User: The target is a bacterial rhodanese domain-containing protein, possibly just one domain of it, and the binder is a 79-residue minibinder.

Target: MGVMDYFKTVPTMSAEDVRRLIAEKHPDEYNLVDVRQPTEYAREHIPGANLIPMAELKDRLHEIDPEKPTIVY

Starting design: DKEEEEEIKKLRKLLDSFLNSIKSAKEIEKIAKDVIEKYGIKNIIIILDKDASEKDKAKIYSAALYIAFYIALKRIKKQ

Backbone model:
Amino acid sequence: MGVMDYFKTVPTMSAEDVRRLIAEKHPDEYNLVDVRQPTEYAREHIPGANLIPMAELKDRLHEIDPEKPTIVY
Amino acid sequence: DKEEEEEIKKLRKLLDSFLNSIKSAKEIEKIAKDVIEKYGIKNIIIILDKDASEKDKAKIYSAALYIAFYIALKRIKKQ
């Protein structure tokens, strides 16, 4: 049960690869969720990301459209 | 809708309690994988730096798990 098994179940990508992926899509086609702290978001984030710090996530799950692909970082 | 909101709240409480007993990124990762696979969730992508600390990994996989549970709950309702 190693790192390779990890990648088979939940896709893991670099931020650069994700930027290329979403550049082909309308923003309405995906959920892009930044679960980091506000200071991290302010320093640098992927354009269009919804900032939902981890501590707030369980109360803000309704902001995520369950019918759309979701990218989490 | 009040009944639905209470079920979602109950599920979140159970998930939160479960995750509070887990202290390693590997345990959280395994649970997230099992949930995503069980419900056939193909559309969650995690961004993770090669140099991510174990603490950062645990946070991101916990977030993925919460989202996966939410999606699963919504899919059960649709059926």

How does the binder sit?

Reply: All structures and binding effects here are computed, not measured in a laboratory. The binder's strand, around I45 to I47, forms backbone hydrogen bonds with target P11 and M13 on one side and T70 and V72 on the other. Its third helix covers a largely hydrophobic target surface including V35, M54, L57 and L61. Its first helix reaches target K58, and its second meets Y6 and V10.

User: What does A63F/Y66R do in the third helix?

Reply: Binder A63 starts against target V35, and Y66 against M54, L57 and K58. The design ranks lower than the start. F63 reaches further, to target V33, I52, M54 and L57, while R66 keeps only L57. Crowding or lost aromatic packing could be responsible.

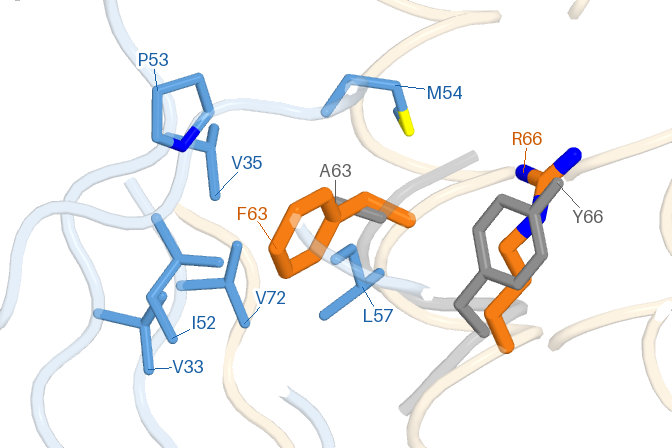
A63F/Y66R near target V35, M54 and L57, with old side chains gray, new ones orange and target residues blue. These views use one predicted model apiece and draw its polar contacts as dashes; only those that persist from model to model count as bonds in the text.

User: And K59L/Y66V, in the same helix?

Reply: Binder K59 touches target M54, as does Y66 along with L57 and K58. The pair is predicted to be tolerated, without gain, so the start remains the running best. L59 adds target V35 and V66 trades M54 for L61, perhaps an even hydrophobic exchange.

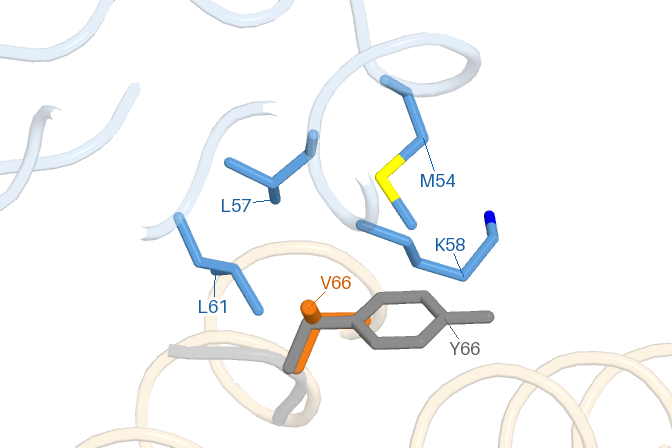
Y66V beside target M54, L57, K58 and L61.

User: What about K33N/I46E?

Reply: Binder K33, in the second helix, touches target Y6; strand residue I46 rests on V10 and pairs with P11 and M13. This design ranks worse. The binder shifts, N33 meets target V10, and E46 loses the backbone pairing, only grazing S14. A charge probably suits this nonpolar site poorly, though neither mutation is isolated.

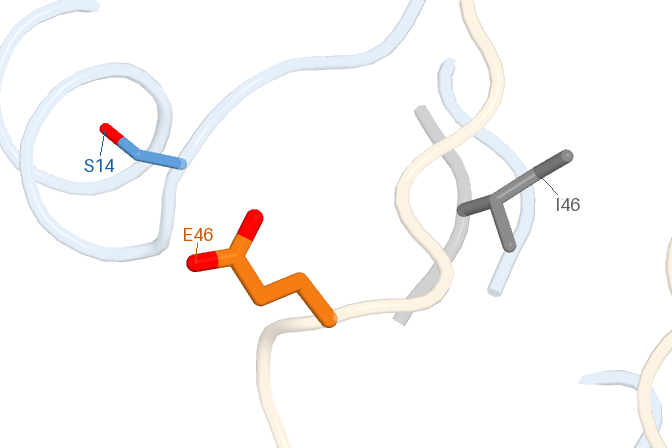
I46E near target S14, with the old binder laid onto the new pose.

User: How does I45K fare?

Reply: In the binder's strand, I45 contacts target P11, M13 and I71. The mutation is predicted to be advantageous and joins the running best. K45 keeps P11, M13 and its backbone bonds but leaves I71, while binder N43 gains a hydrogen bond to target P66's backbone. The site may prefer a polar group that can face water.

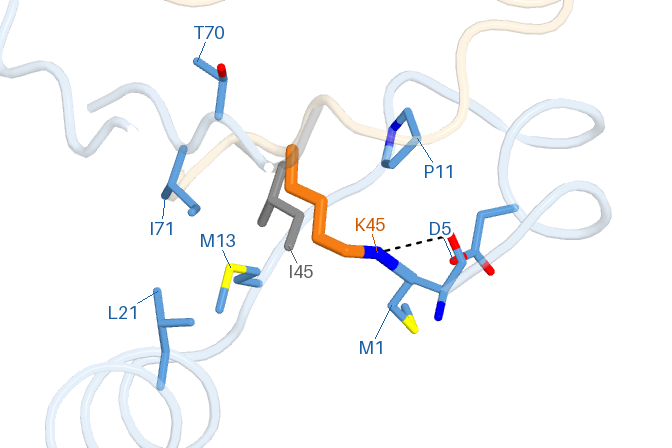
I45K among target P11, M13, T70 and I71.

User: What happens with V35F/E37K in the second helix?

Reply: Binder V35 has no lasting target contact, and E37 touches target Y6. The design ranks higher, so both mutations carry forward. Neither new residue holds a target contact. Binder I44 now meets target V72, but the contacts do not clearly explain the gain.

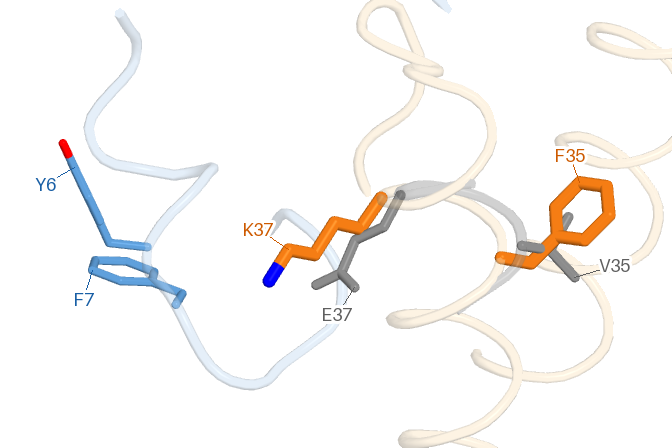
V35F/E37K with target Y6 and F7.

User: And I46V?

Reply: Binder I46 now lies against target V10 and T12. With valine, the design is predicted to bind much more weakly. Those contacts and the backbone pairing persist, though binder E29 loses a hydrogen bond to target T9. Being a carbon shorter, valine may fill the site less snugly.

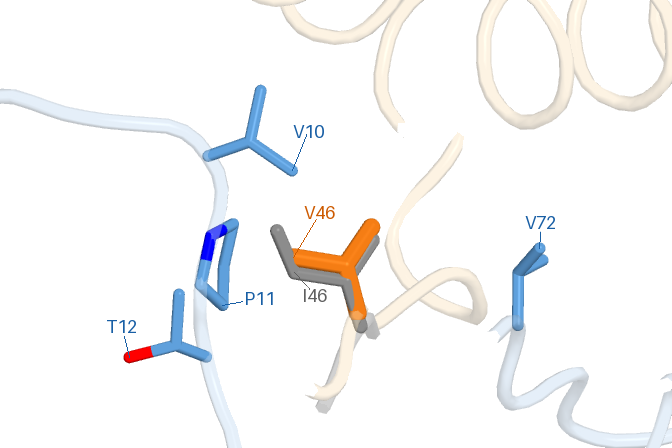
I46V beside target V10, P11, T12 and V72.

User: What about I46T?

Reply: It replaces the same isoleucine on target V10 and T12, and ranks far below the running best. T46 keeps the pairing and adds a hydrogen bond to target P11's backbone, but loses the packing. That bond apparently cannot replace hydrophobic bulk.

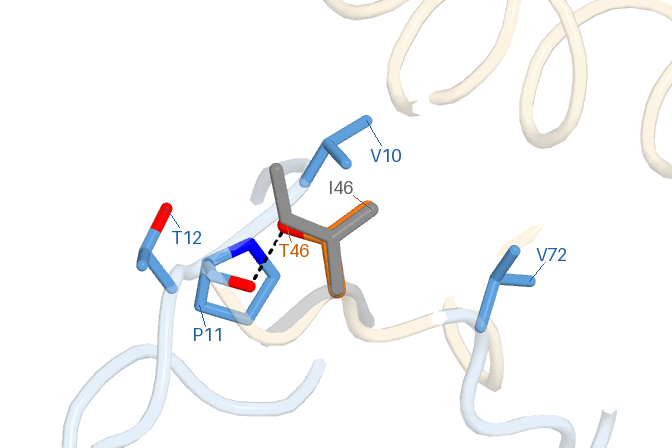
I46T with target V10, P11, T12 and V72.

User: What does Y61F do?

Reply: Binder Y61, in the third helix, leans on target V10. The ranking is essentially unchanged, and the running best keeps tyrosine. F61 makes the same contact, suggesting that the hydroxyl contributes little.

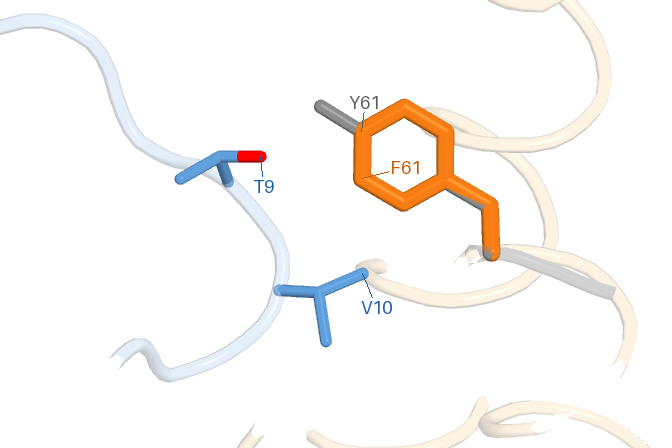
Y61F near target T9 and V10.

User: How about R12L/K59R?

Reply: Binder R12, in the first helix, has by now no persistent target contact, while K59 touches target V35 and M54. Predicted to bind more tightly, this design becomes the running best. L12 meets target L61, and R59 adds R36 to lysine's contacts. Leucine's hydrophobic contact, arginine's broader surface or both may help.

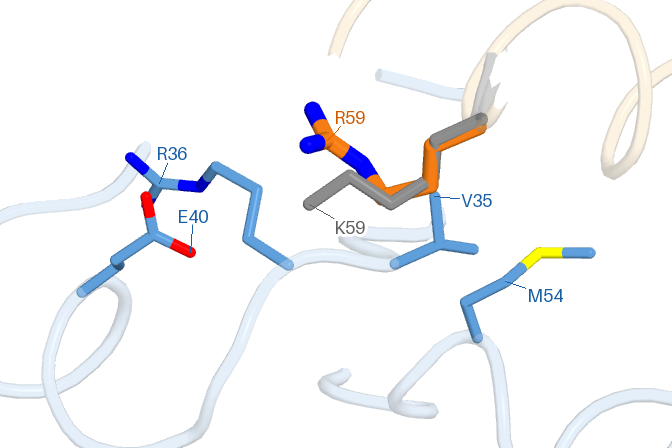
K59R among target V35, R36, E40 and M54.

User: And I46V/I47F in the strand?

Reply: Binder I46 contacts target V10, T12 and V72, and I47 contacts target V18, I71 and Y73. The pair ranks lower. V46 loses V72, while F47 exchanges target I71 for S14, A15 and the target's own I46. The ring may partly offset valine's cost, although I46V alone comes from an earlier running best.

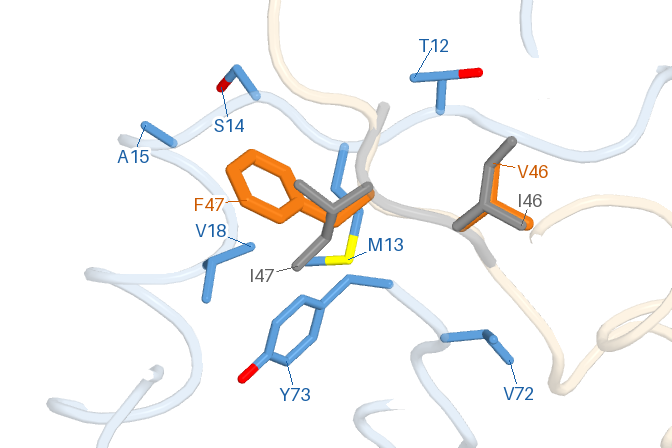
I46V/I47F near target T12, A15, V18, V72 and Y73.

User: What follows from I60E?

Reply: Binder I60, in the third helix, rests against target Y73. The mutation is predicted to be severely damaging. E60 still touches Y73 and hydrogen-bonds to its backbone, but that probably fails to repay the cost of taking a carboxylate partly out of water.

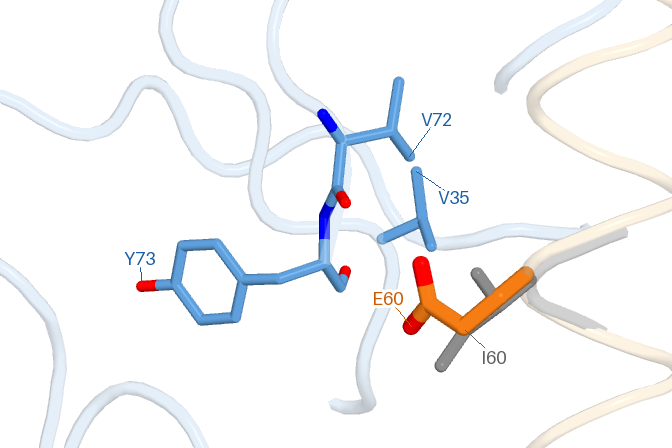
I60E beside target V35, V72 and Y73.

User: How does K33L/K42T compare?

Reply: Binder K33 now lies along target F7, K8 and T9, and loop residue K42 has no regular partner. The design ranks about level and is not kept. L33 adds target V10, while T42 merely brushes M4. Neither lysine's charge seems essential.

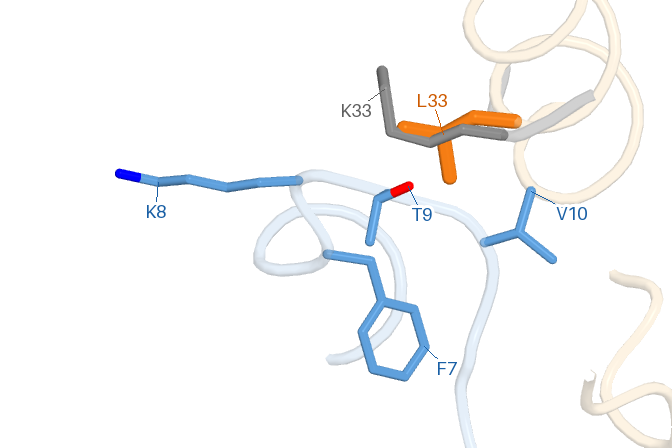
K33L alongside target F7, K8, T9 and V10.

User: What about D16E/A63F?

Reply: Binder D16, in the first helix, touches target K58, and A63 touches target V35. This pair ranks far worse. E16 forms a salt bridge with K58 and F63 spreads onto residues including target I52, M54 and V72, yet the second helix loses contacts with target K8 and T9. The ring may wedge into too small a space, disturbing the fit elsewhere.

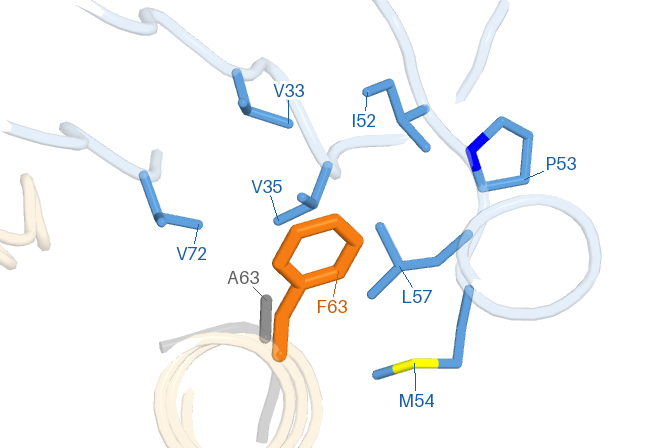
A63F among target V33, V35, I52, M54 and L57.

User: And N43R/A63K?

Reply: Binder N43, in the loop before the strand, hydrogen-bonds to the backbone of target P66, K68 and T70, while A63 faces target V35. The design is predicted to bind far worse. Its placement is too uncertain to describe new contacts. Disrupted loop bonds or a long, charged side chain at a tight hydrophobic site are plausible causes.

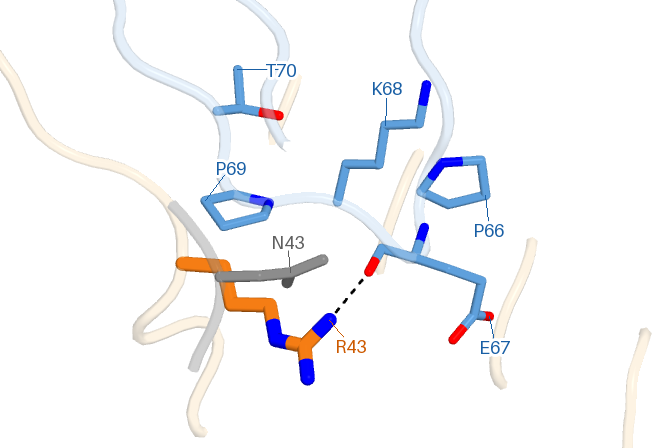
N43R near target P66, K68, P69 and T70.

User: What does K33N/K45S do?

Reply: Binder K33 contacts target F7, K8 and T9, and K45 contacts P11 and M13. The mutations are predicted to be tolerated, leaving the running best unchanged. N33 keeps target T9 and bonds to V10's backbone, while S45 preserves lysine's contacts and pairing. Position 45 therefore seems not to need a charge, and I46E looks the likelier culprit in K33N/I46E.

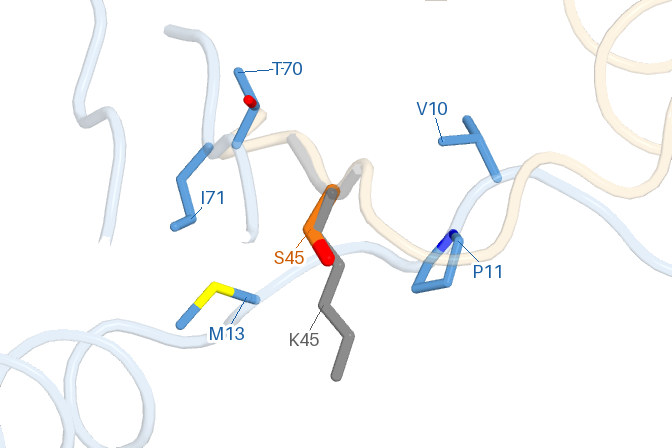
K45S beside target P11, M13 and T70.

User: How about I46M/R59N?

Reply: Binder I46 sits on target V10, T12 and V72, and R59 on V35, R36 and M54. Weaker binding is predicted. M46 loses V10, and N59 only skims M54. Methionine's unbranched shape or asparagine's short reach could each loosen the packing.

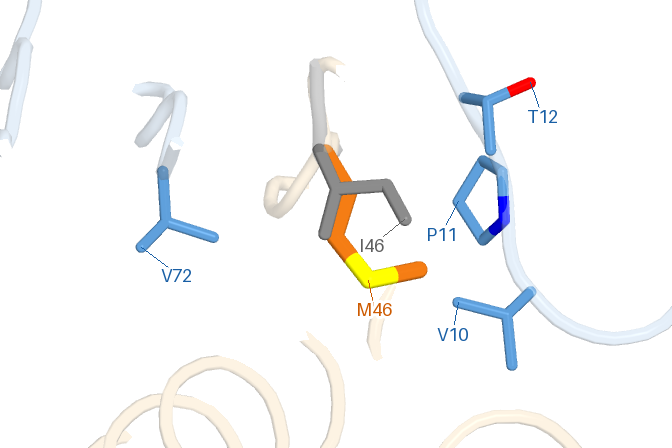
I46M near target V10, P11, T12 and V72.

User: And I44Q/A63W?

Reply: Binder I44, in the strand, lightly touches target P11 and T70, and A63 meets target V35. The design ranks much lower. Q44 hydrogen-bonds to target T70 and W63 extends to I52, P53, M54 and L57, but binder D16, E29 and K33 lose contacts. Crowding at 63 is again plausible, though Q44 may contribute.

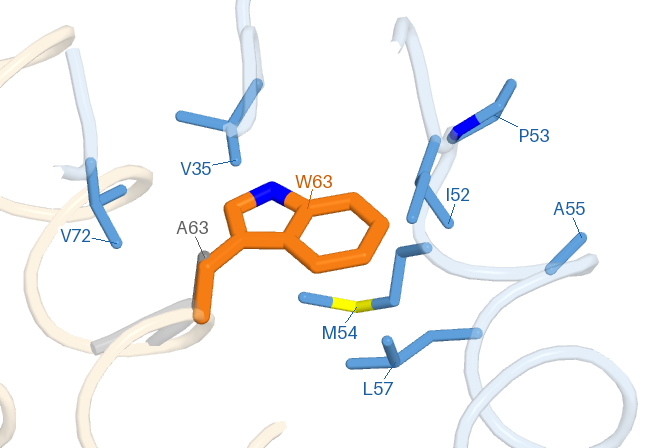
A63W among target V35, I52, P53, M54 and L57.

User: Which design is best overall?

Reply: The one carrying R12L/V35F/E37K/I45K/K59R ranks far better than the start, and its interface is predicted with confidence.

Final design: DKEEEEEIKKLLKLLDSFLNSIKSAKEIEKIAKDFIKKYGIKNIKIILDKDASEKDKARIYSAALYIAFYIALKRIKKQ

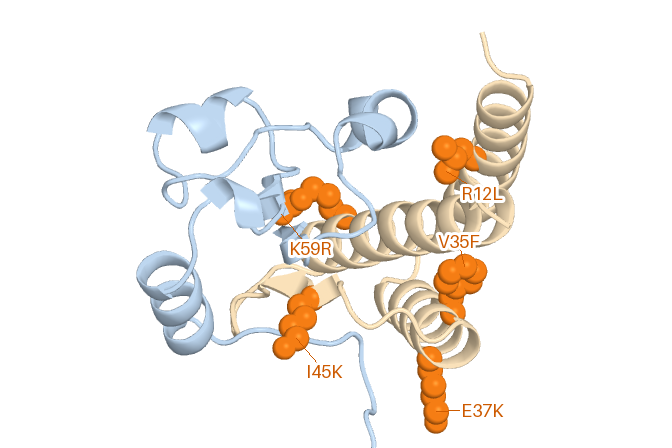
The final complex, with the target pale blue, the binder pale orange and side chains that differ from the start as orange spheres.

User: What does this target want from a binder?

Reply: The predictions favor a strand at binder positions 45 to 47 that pairs with the target's backbone, preceded by N43 bonding to a target loop. Isoleucine is favored at 46, against target V10, T12 and V72, whereas 45 accepts a polar side chain such as lysine or serine.

In the binder's third helix, they favor hydrophobic I60 on target Y73 and small A63 against target V35, with binder Y66, I67 and Y70 covering the surface from target M54 to I64. Binder L12 and R59 are favored as a pair, as are F35 and K37, for less evident reasons.

They argue against shrinking binder I46 or making it polar, and against an acid at 60. They also disfavor bulk at 63, although every larger residue there comes with a second mutation. Extra contacts alone do not ensure tighter predicted binding.